Sequence variants of an antibody Fv against an Acinetobacter DNA specificity domain

The surface this antibody covers is a patchwork of loops, helices and strands that offers nonpolar side chains beside exposed backbone. It belongs to a type I restriction modification DNA specificity domain-containing protein from Acinetobacter.

Target sequence: MTKHWIGYHNVNKTKMSYRALPESVLYTNANGNPHAGDIVWVIEGVGNKSPKLYRLVDCFIVETMDTVIPLQFKGMKKRIIAKRSLMLPNLPINIEDLADKKLLEPLKQYLNTSPGMTGTTDKLPALEILLKMSSSTLD

Starting Fv: VH: EVTLKESGPALVKPTQTLTLTCTFSGFSLSEVGINVGWIRQPPGKALEWLANINNLDRKDYNPSLKNRLTISKDTSKNQVVLTMTNMDPVDTATYYCARIIRRGFDVWGQGTMVTVSS VL: DIQMTQSPSSLSASVGDRVTITCLASEDVYNVLAWYQQKPGKAPKLLIYAADYLQSGVPSRFSGSGSGTDYTLTISSLQPEDFATYYCQQMNQYPVTFGGGTKVEIK

The two are predicted to dock like this:
């Protein structure tokens, strides 16, 4: 069964947007271990001031995971490599654009308290709506 | 080999609607992570982004032109269409379509010159 | 909207010169920045993406650097085929915006 994960990219710690990475890859020190075929939803916090702008920046199928960490990402323990992205190239979706604030609240609470890498079932409805927003036609 | 080619009228009268078609090969808009976008360049001036469309039919428009632009796709024909209403002489430009991937606009069409005059 | 300001707007240089072009963003673009080369009558060509990654097929004399709001394109030894107009572009947020361009001319 495909498992879904939330992965967090800390823009302040890495000094770069996830969207500036040349390929879909997540560097993390969280304990979660996705398997090949699992789905990782990448959210990043942008800005130096609270509250941060949280954006959905990728959704990818896991190919593999290893411990090869470039110097730019020192302090991270693992690298999660995508087989392919399920999301448009670098089209960020602000999580606050989700109209259903009741669905958004568990995701916001998770991100505001200590985001890392976690398996998710309760946040998946919000994430799926955010991804579908990338296919919405503007009227 | 990835190619894109713009087609449409070379001359448009003021107030008319411009329709441009981008026909591409070597990739499909059914592929995840692919956008096609439109960029224009008035003679001797800088590049201006107009619109993007992705594999999931998400559309993003330059807000300065949003009420004038419509972008659509026909994945089976490998085509993206841009429509721009109420053309004016200031809209005279070369219009490019380009593929957009994570890295940026990595492949461009040759461009098509559109002149708006009476 | 993020404004991208290039400087200089034009420059004259000789073959073999080191050329530096600056792009200043009105706010942090977090390295989501590309550089394009455009020759007269031709479409732009992607040179540098993600601030400092060289696009495949681009000569190694081209390099990108910078972070935050300040970015630079460098041509280490200018060649005859490098006389062109150069544009920076951010895609950190919509709308996608380009710099005004820098025309590099033969001296």
């Amino acid at each position: 069964m495909t498992k879904h994960w939330i992965g967090y990219h800390n823009v302040n710690k890495t000094k770069m947007s996830y969207r500036a990475l040349p390929e879909s890859v997540l560097y993390t020190n969280a304990n979660g271990n996705p398997h090949a075929g699992d789905i990782v939803w990448v959210i990043e916090g942008v800005g130096n001031k609270s509250p941060k702008l949280y954006r959905l920046v990728d959704c990818f199928i896991v190919e593999t995971m290893d411990t090869v960490i470039p110097l730019q990402f020192k302090g991270m323990k693992k690298r999660i490599i995508a087989k392919r992205s399920l999301m448009l190239p670098n089209l960020p979706i602000n999580i606050e654009d989700l109209a259903d604030k009741k669905l958004l609240e568990p995701l916001k609470q998770y991100l505001n308290t200590s985001p890392g890498m976690t398996g998710t079932t309760d946040k998946l409805p919000a994430l799926e709506i955010l991804l579908k927003m990338s296919s919405s036609t503007l009227d | 080999e990835v190619t894109l080619k713009e087609s449409g009228p070379a001359l448009v009268k003021p107030t008319q609607t411009l329709t441009l078609t981008c026909t591409f090969s070597g990739f499909s808009l059914s592929e995840v992570g692919i956008n096609v976008g439109w960029i224009r360049q008035p003679p001797g001036k800088a590049l201006e982004w107009l619109a993007n469309i992705n594999n999931l039919d998400r559309k993003d428009y330059n807000p300065s032109l949003k009420n004038r632009l419509t972008i659509s796709k026909d994945t089976s024909k490998n085509q993206v269409v841009l429509t721009m209403t109420n053309m004016d002489p200031v809209d005279t430009a070369t219009y490019y379509c380009a593929r957009i991937i994570r890295r940026g606009f990595d492949v461009w069409g040759q461009g098509t010159m559109v002149t708006v005059s009476s | 909207d993020i404004q991208m300001t290039q400087s200089p707007s034009s420059l004259s240089a000789s073959v073999g010169d080191r050329v530096t072009i600056t792009c200043l963003a009105s706010e942090d673009v977090y390295n989501v920045l590309a550089w394009y080369q455009q020759k007269p009558g031709k479409a732009p060509k992607l040179l540098i993406y993600a601030a400092d990654y060289l696009q495949s097929g681009v000569p190694s004399r081209f390099s990108g650097s910078g972070s935050g709001t300040d970015y630079t394109l460098t041509i280490s030894s200018l060649q005859p085929e490098d006389f062109a107009t150069y544009y920076c572009q951010q895609m950190n947020q919509y709308p996608v915006t380009f710099g005004g361009g820098t025309k590099v001319e033969i001296k």

The prefixes H: and L: mark the antibody's heavy and light chains, each numbered sequentially, and target residues have no prefix. The light chain covers much of M16 to P22, along with V46 and R55. The heavy chain reaches that first stretch too, as well as S85 to P89, S134 and S135. All structures and effects on binding here are computed, not measured.

The first mutant combines H:N54I and L:N92Y. H:N54 only grazes S134, while L:N92 hydrogen bonds to R55 through both backbone and side chain. The pair is predicted to impair binding, and the model finds no reliable pose. Tyrosine may be unable to reproduce the small amide's bond to R55, though either replacement could be responsible.

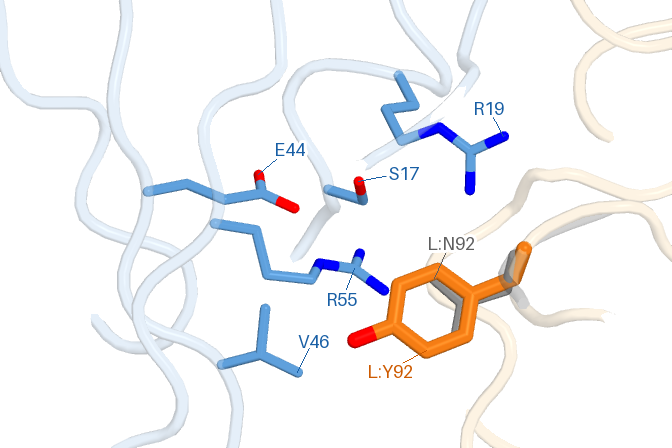
L:N92Y is overlaid on the parent pose near R19 and R55, with the old side chain gray, the new one orange and target residues blue. Dashes in these pictures mark polar contacts in a single prediction; the text goes by what most predictions agree on, which may be fewer bonds.

H:G33W replaces a CDR-H1 glycine that lightly brushes M87, L88 and P89. Predicted affinity decreases. The mutant's placement is uncertain, but an indole ring may not fit so close to this target loop.

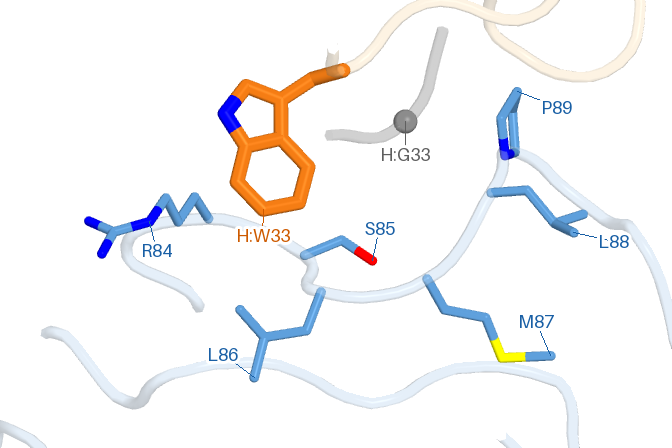
H:G33W is laid onto the parent pose beside M87, L88 and P89.

Next come H:D57P and H:R102K. H:D57 hardly meets S135, whereas H:R102 in CDR-H3 lies against Y18, L21 and E23 and hydrogen bonds to the backbone of Y18 and L21. The result is a predicted loss, without a dependable structure. Proline could distort CDR-H2, and lysine lacks arginine's broad, flat array of hydrogen bond donors.

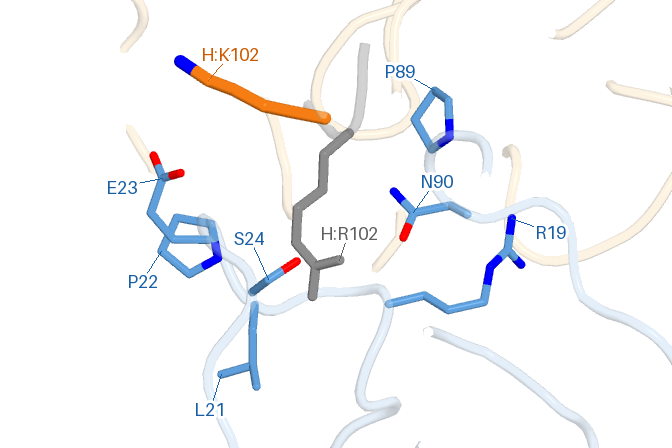
H:R102K appears on the parent pose near L21, P22 and E23.

L:Y30Q and L:Y53M exchange two tyrosines. L:Y30 nestles among V11, M16, S17 and V46 and pairs its backbone with that of S17, while L:Y53 rests on P22. By the model, this mutant is less likely to bind. Its contacts are unresolved, but flexible chains probably cover these surfaces less well than flat rings.

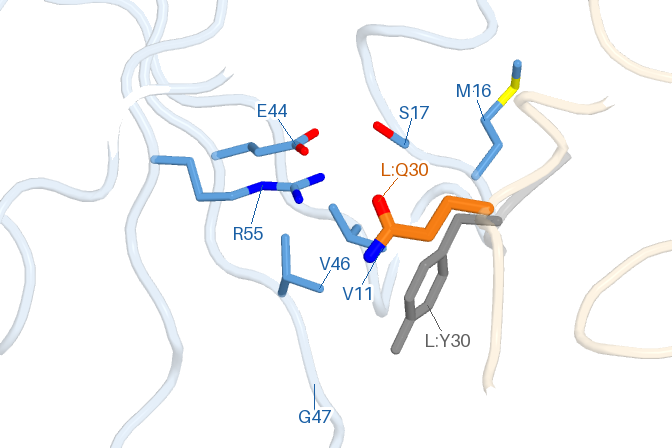
L:Y30Q is superimposed on the parent pose among V11, M16, S17 and V46.

Another mutant carries H:R58L and H:R102M, replacing the arginine that leans on S134 and the one that bonds to Y18 and L21. Predicted affinity decreases, and no clear pose emerges. Neither new side chain can donate a hydrogen bond, which may account for the loss.

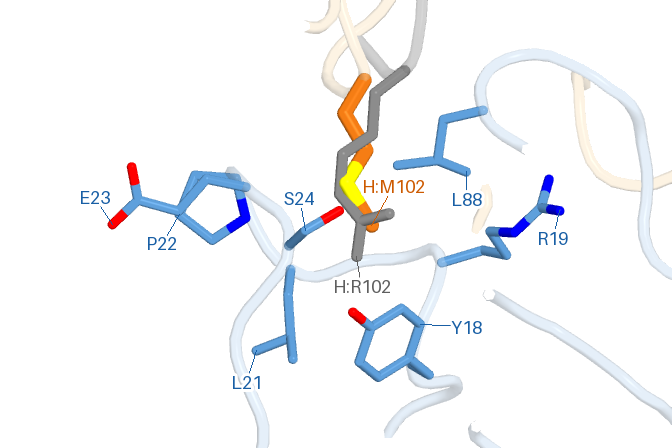
H:R102M is shown with Y18, L21 and E23.

H:D57N swaps an acid for its amide at a position only marginally in contact with S135. It is predicted to impair binding and leaves the pose uncertain. The contacts do not explain why.

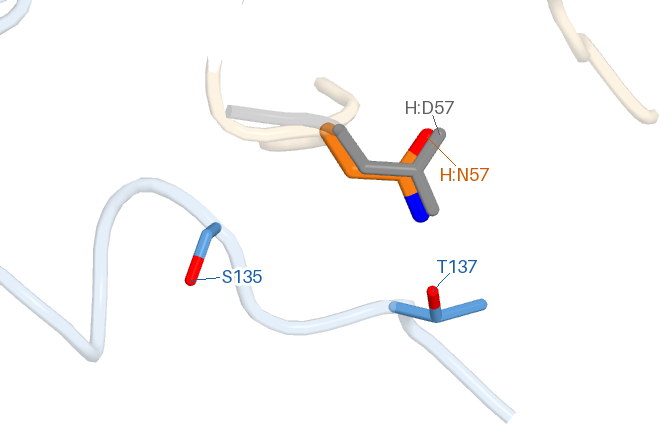
H:D57N is set on the parent pose next to S135 and T137.

L:M91G, still made on the starting sequence, changes a CDR-L3 residue whose backbone hydrogen bonds to R19. The predicted gain is large, and this mutant becomes the parent sequence. Glycine keeps the R19 bond, and the new contacts appear on the other chain: H:N35 bonds to N90, the H:K59 backbone bonds to S134, and H:L56 moves from S135 to L131. Removing the methionine's bulk, or freeing the loop's backbone, may let the whole Fv settle differently against the target.

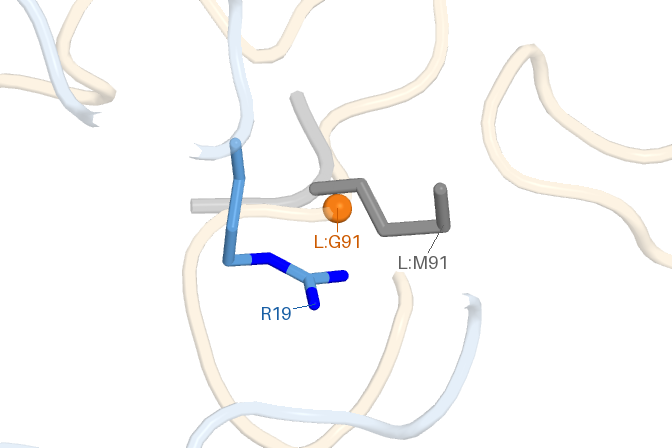
L:M91G is shown beside R19.

On this parent, H:N35P and H:L56Y replace the residues that meet N90 and L131, respectively. Predicted affinity decreases sharply, with no trustworthy pose. Proline cannot offer the amide's hydrogen bond and may strain the backbone, while tyrosine may be too large for leucine's place.

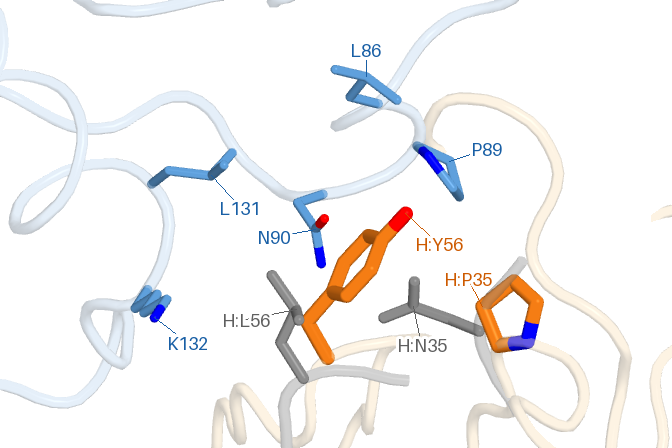
H:L56Y and H:N35P are overlaid on the parent pose near P89, N90 and L131.

H:N35M with H:R58Q changes the partner of N90 again, along with an arginine that now lies against I93, M133 and S134 and bonds to the M133 backbone. A large predicted loss follows. The geometry is unsettled, but methionine could crowd its site, and glutamine could fall short of arginine's reach.

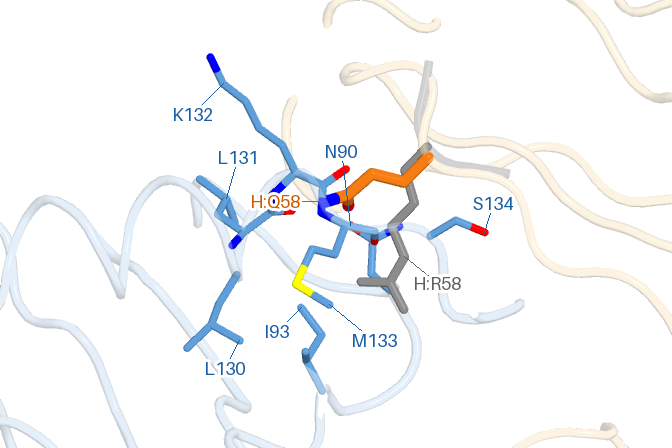
H:R58Q is placed on the parent pose by I93, M133 and S134.

L:Y30H and L:Y53I revisit the tyrosines on the M16 and V46 patch and on P22. The model finds this mutant far less likely to bind and cannot place it reliably. Histidine's ring is smaller and more polar, and isoleucine has no flat face, so either might weaken the packing.

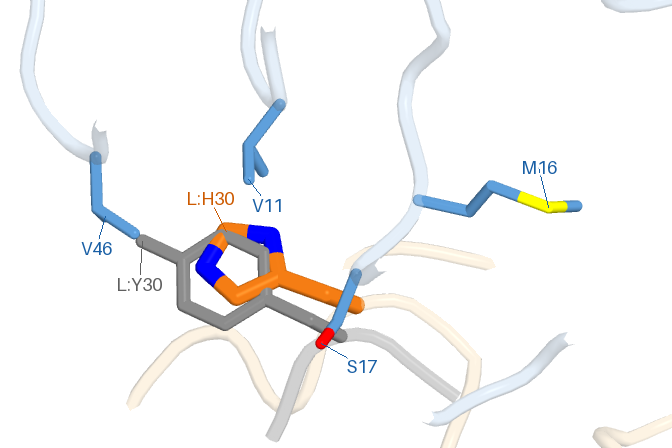
L:Y30H is shown with V11, M16, S17 and V46.

H:R58W and L:N92Y put aromatic rings in place of the side chains bonded to the M133 backbone and to R55. Together they are predicted to impair binding severely. No firm pose results, although lost polar contacts and added bulk are both plausible causes.

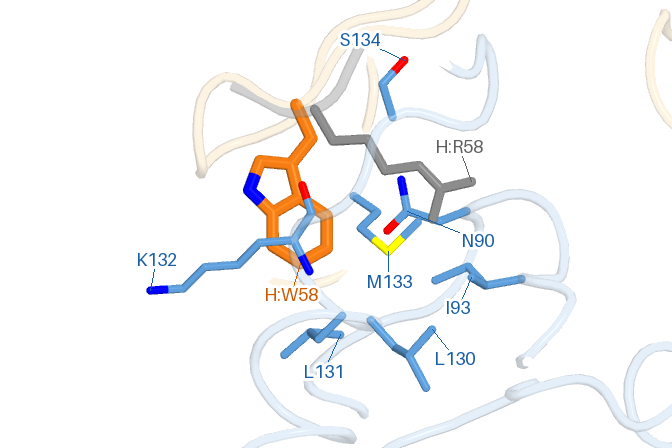
H:R58W is laid onto the parent pose near I93, M133 and S134.

H:D60R and L:Y94K replace an aspartate touching S135 and a tyrosine resting on target L91. Predicted affinity falls steeply, and the new contacts cannot be assigned. Lysine is probably a poor partner for leucine, and arginine brings extra length and reversed charge to the aspartate's site.

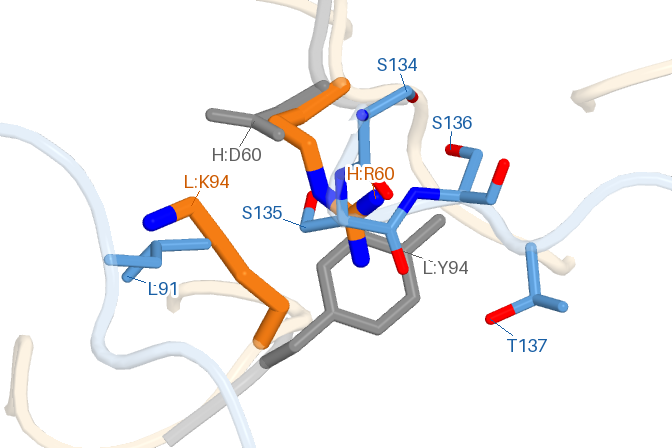
H:D60R and L:Y94K appear on the parent pose with target L91 and S135.

L:Q93Y changes a glutamine that just skims R55. Predicted binding is essentially unchanged, so the parent sequence stays. The tyrosine settles against V46 and L53, but H:R102 loses the salt bridge it makes with target D58 in the parent. The two effects may cancel.

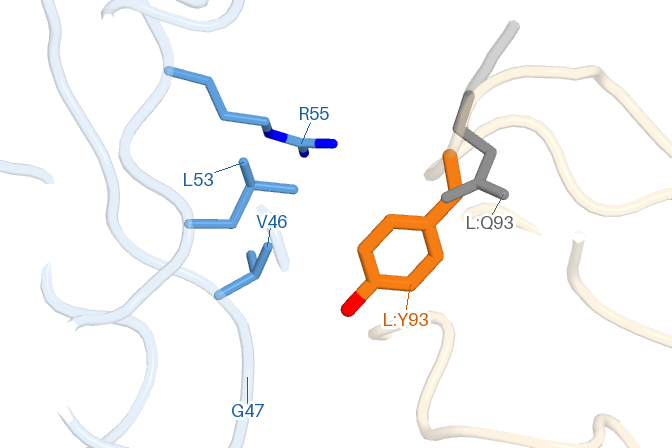
L:Q93Y is shown with V46, L53 and R55.

H:R58H and H:R102K replace the arginine at M133 and the one that now bonds to the backbone of Y18, L21 and E23 while pairing with target D58. The predicted loss is large, with no credible pose. Histidine may lack the reach, and lysine may keep the charge without the bonding geometry, but their effects cannot be separated.

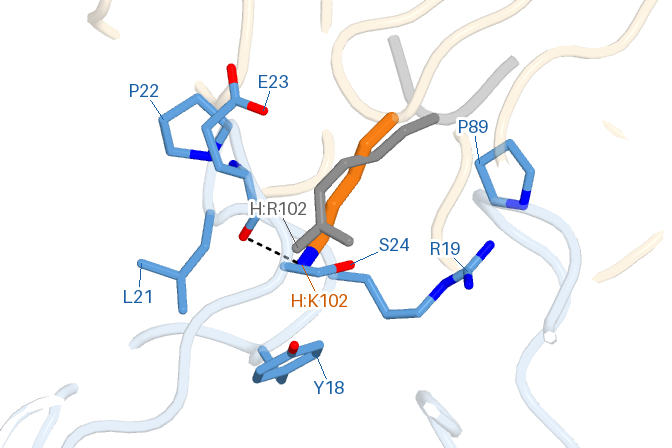
H:R102K is shown among Y18, L21, E23 and S24.

L:Y53W enlarges the ring that sits on P22. This single replacement is predicted to impair binding greatly. The pose is unresolved, but the result suggests that ring size or the tyrosine hydroxyl matters beyond aromatic character.

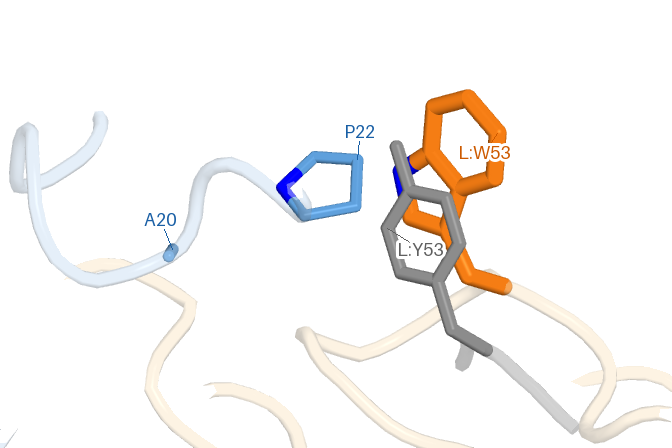
L:Y53W is shown next to A20 and P22.

H:N35G with L:Q93Y removes the amide bonded to N90 and again replaces the glutamine near R55. Predicted affinity increases, and both replacements enter the parent sequence. L:Y93 lies on V46 and L53, while H:G35 only brushes L88. Elsewhere, H:N52 now meets target L91, H:R58 bonds to the P92 backbone, and the H:K59 backbone bonds to S135. Since L:Q93Y alone is neutral, glycine appears to make the difference, at least alongside that tyrosine, perhaps by making room for CDR-H2 to approach.

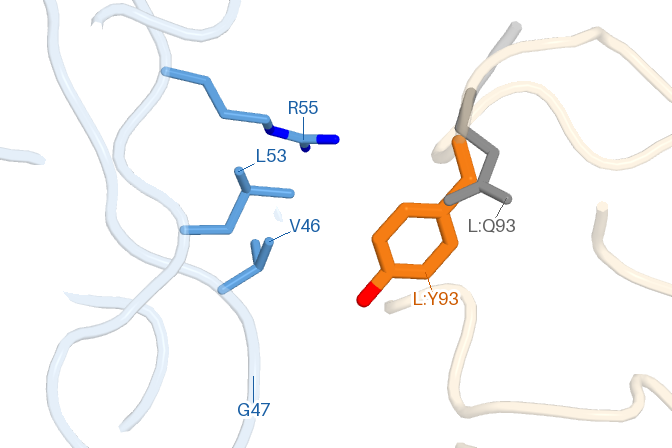
L:Q93Y in the double mutant is shown with V46, G47, L53 and R55.

The best design overall carries L:M91G, H:N35G and L:Q93Y. It is far more likely to bind than the start, by the model, though its predicted interface is only moderately confident.

Final Fv: VH: EVTLKESGPALVKPTQTLTLTCTFSGFSLSEVGIGVGWIRQPPGKALEWLANINNLDRKDYNPSLKNRLTISKDTSKNQVVLTMTNMDPVDTATYYCARIIRRGFDVWGQGTMVTVSS VL: DIQMTQSPSSLSASVGDRVTITCLASEDVYNVLAWYQQKPGKAPKLLIYAADYLQSGVPSRFSGSGSGTDYTLTISSLQPEDFATYYCQQGNYYPVTFGGGTKVEIK

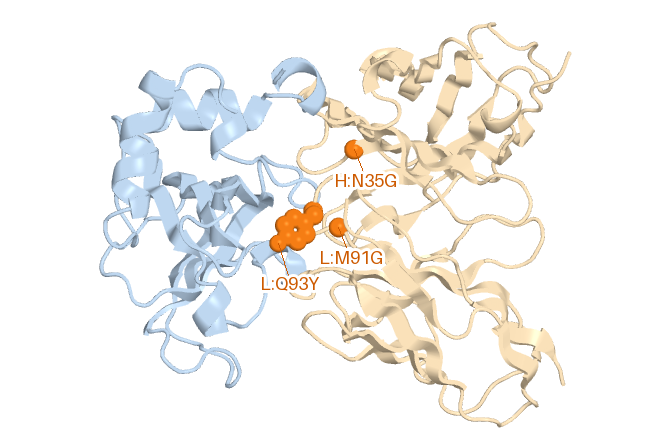
The final complex has the target in pale blue, the binder in pale orange and the side chains that differ from the start as orange spheres.

For this target, the predictions favor light chain tyrosines on the nonpolar patches: L:Y30 on V11, M16 and V46, L:Y53 on P22, and L:Y94 on target L91. L:Y93 adds packing on V46 and L53 but no predicted gain by itself. The favored polar contacts come from L:N92 at R55 and from long arginines that reach target backbone, H:R58 at L91 and P92, and H:R102 at Y18, L21 and E23, with a salt bridge to D58. Evidence for most of these positions comes from paired replacements, so their individual importance is uncertain.

The predictions also favor glycine at L:91 and, alongside L:Y93, at H:35, where less bulk seems to help other residues engage. They argue against tryptophan at H:33 or L:53, against replacing the aspartate at H:57, and against trading the interface arginines or tyrosines even for chemically similar residues.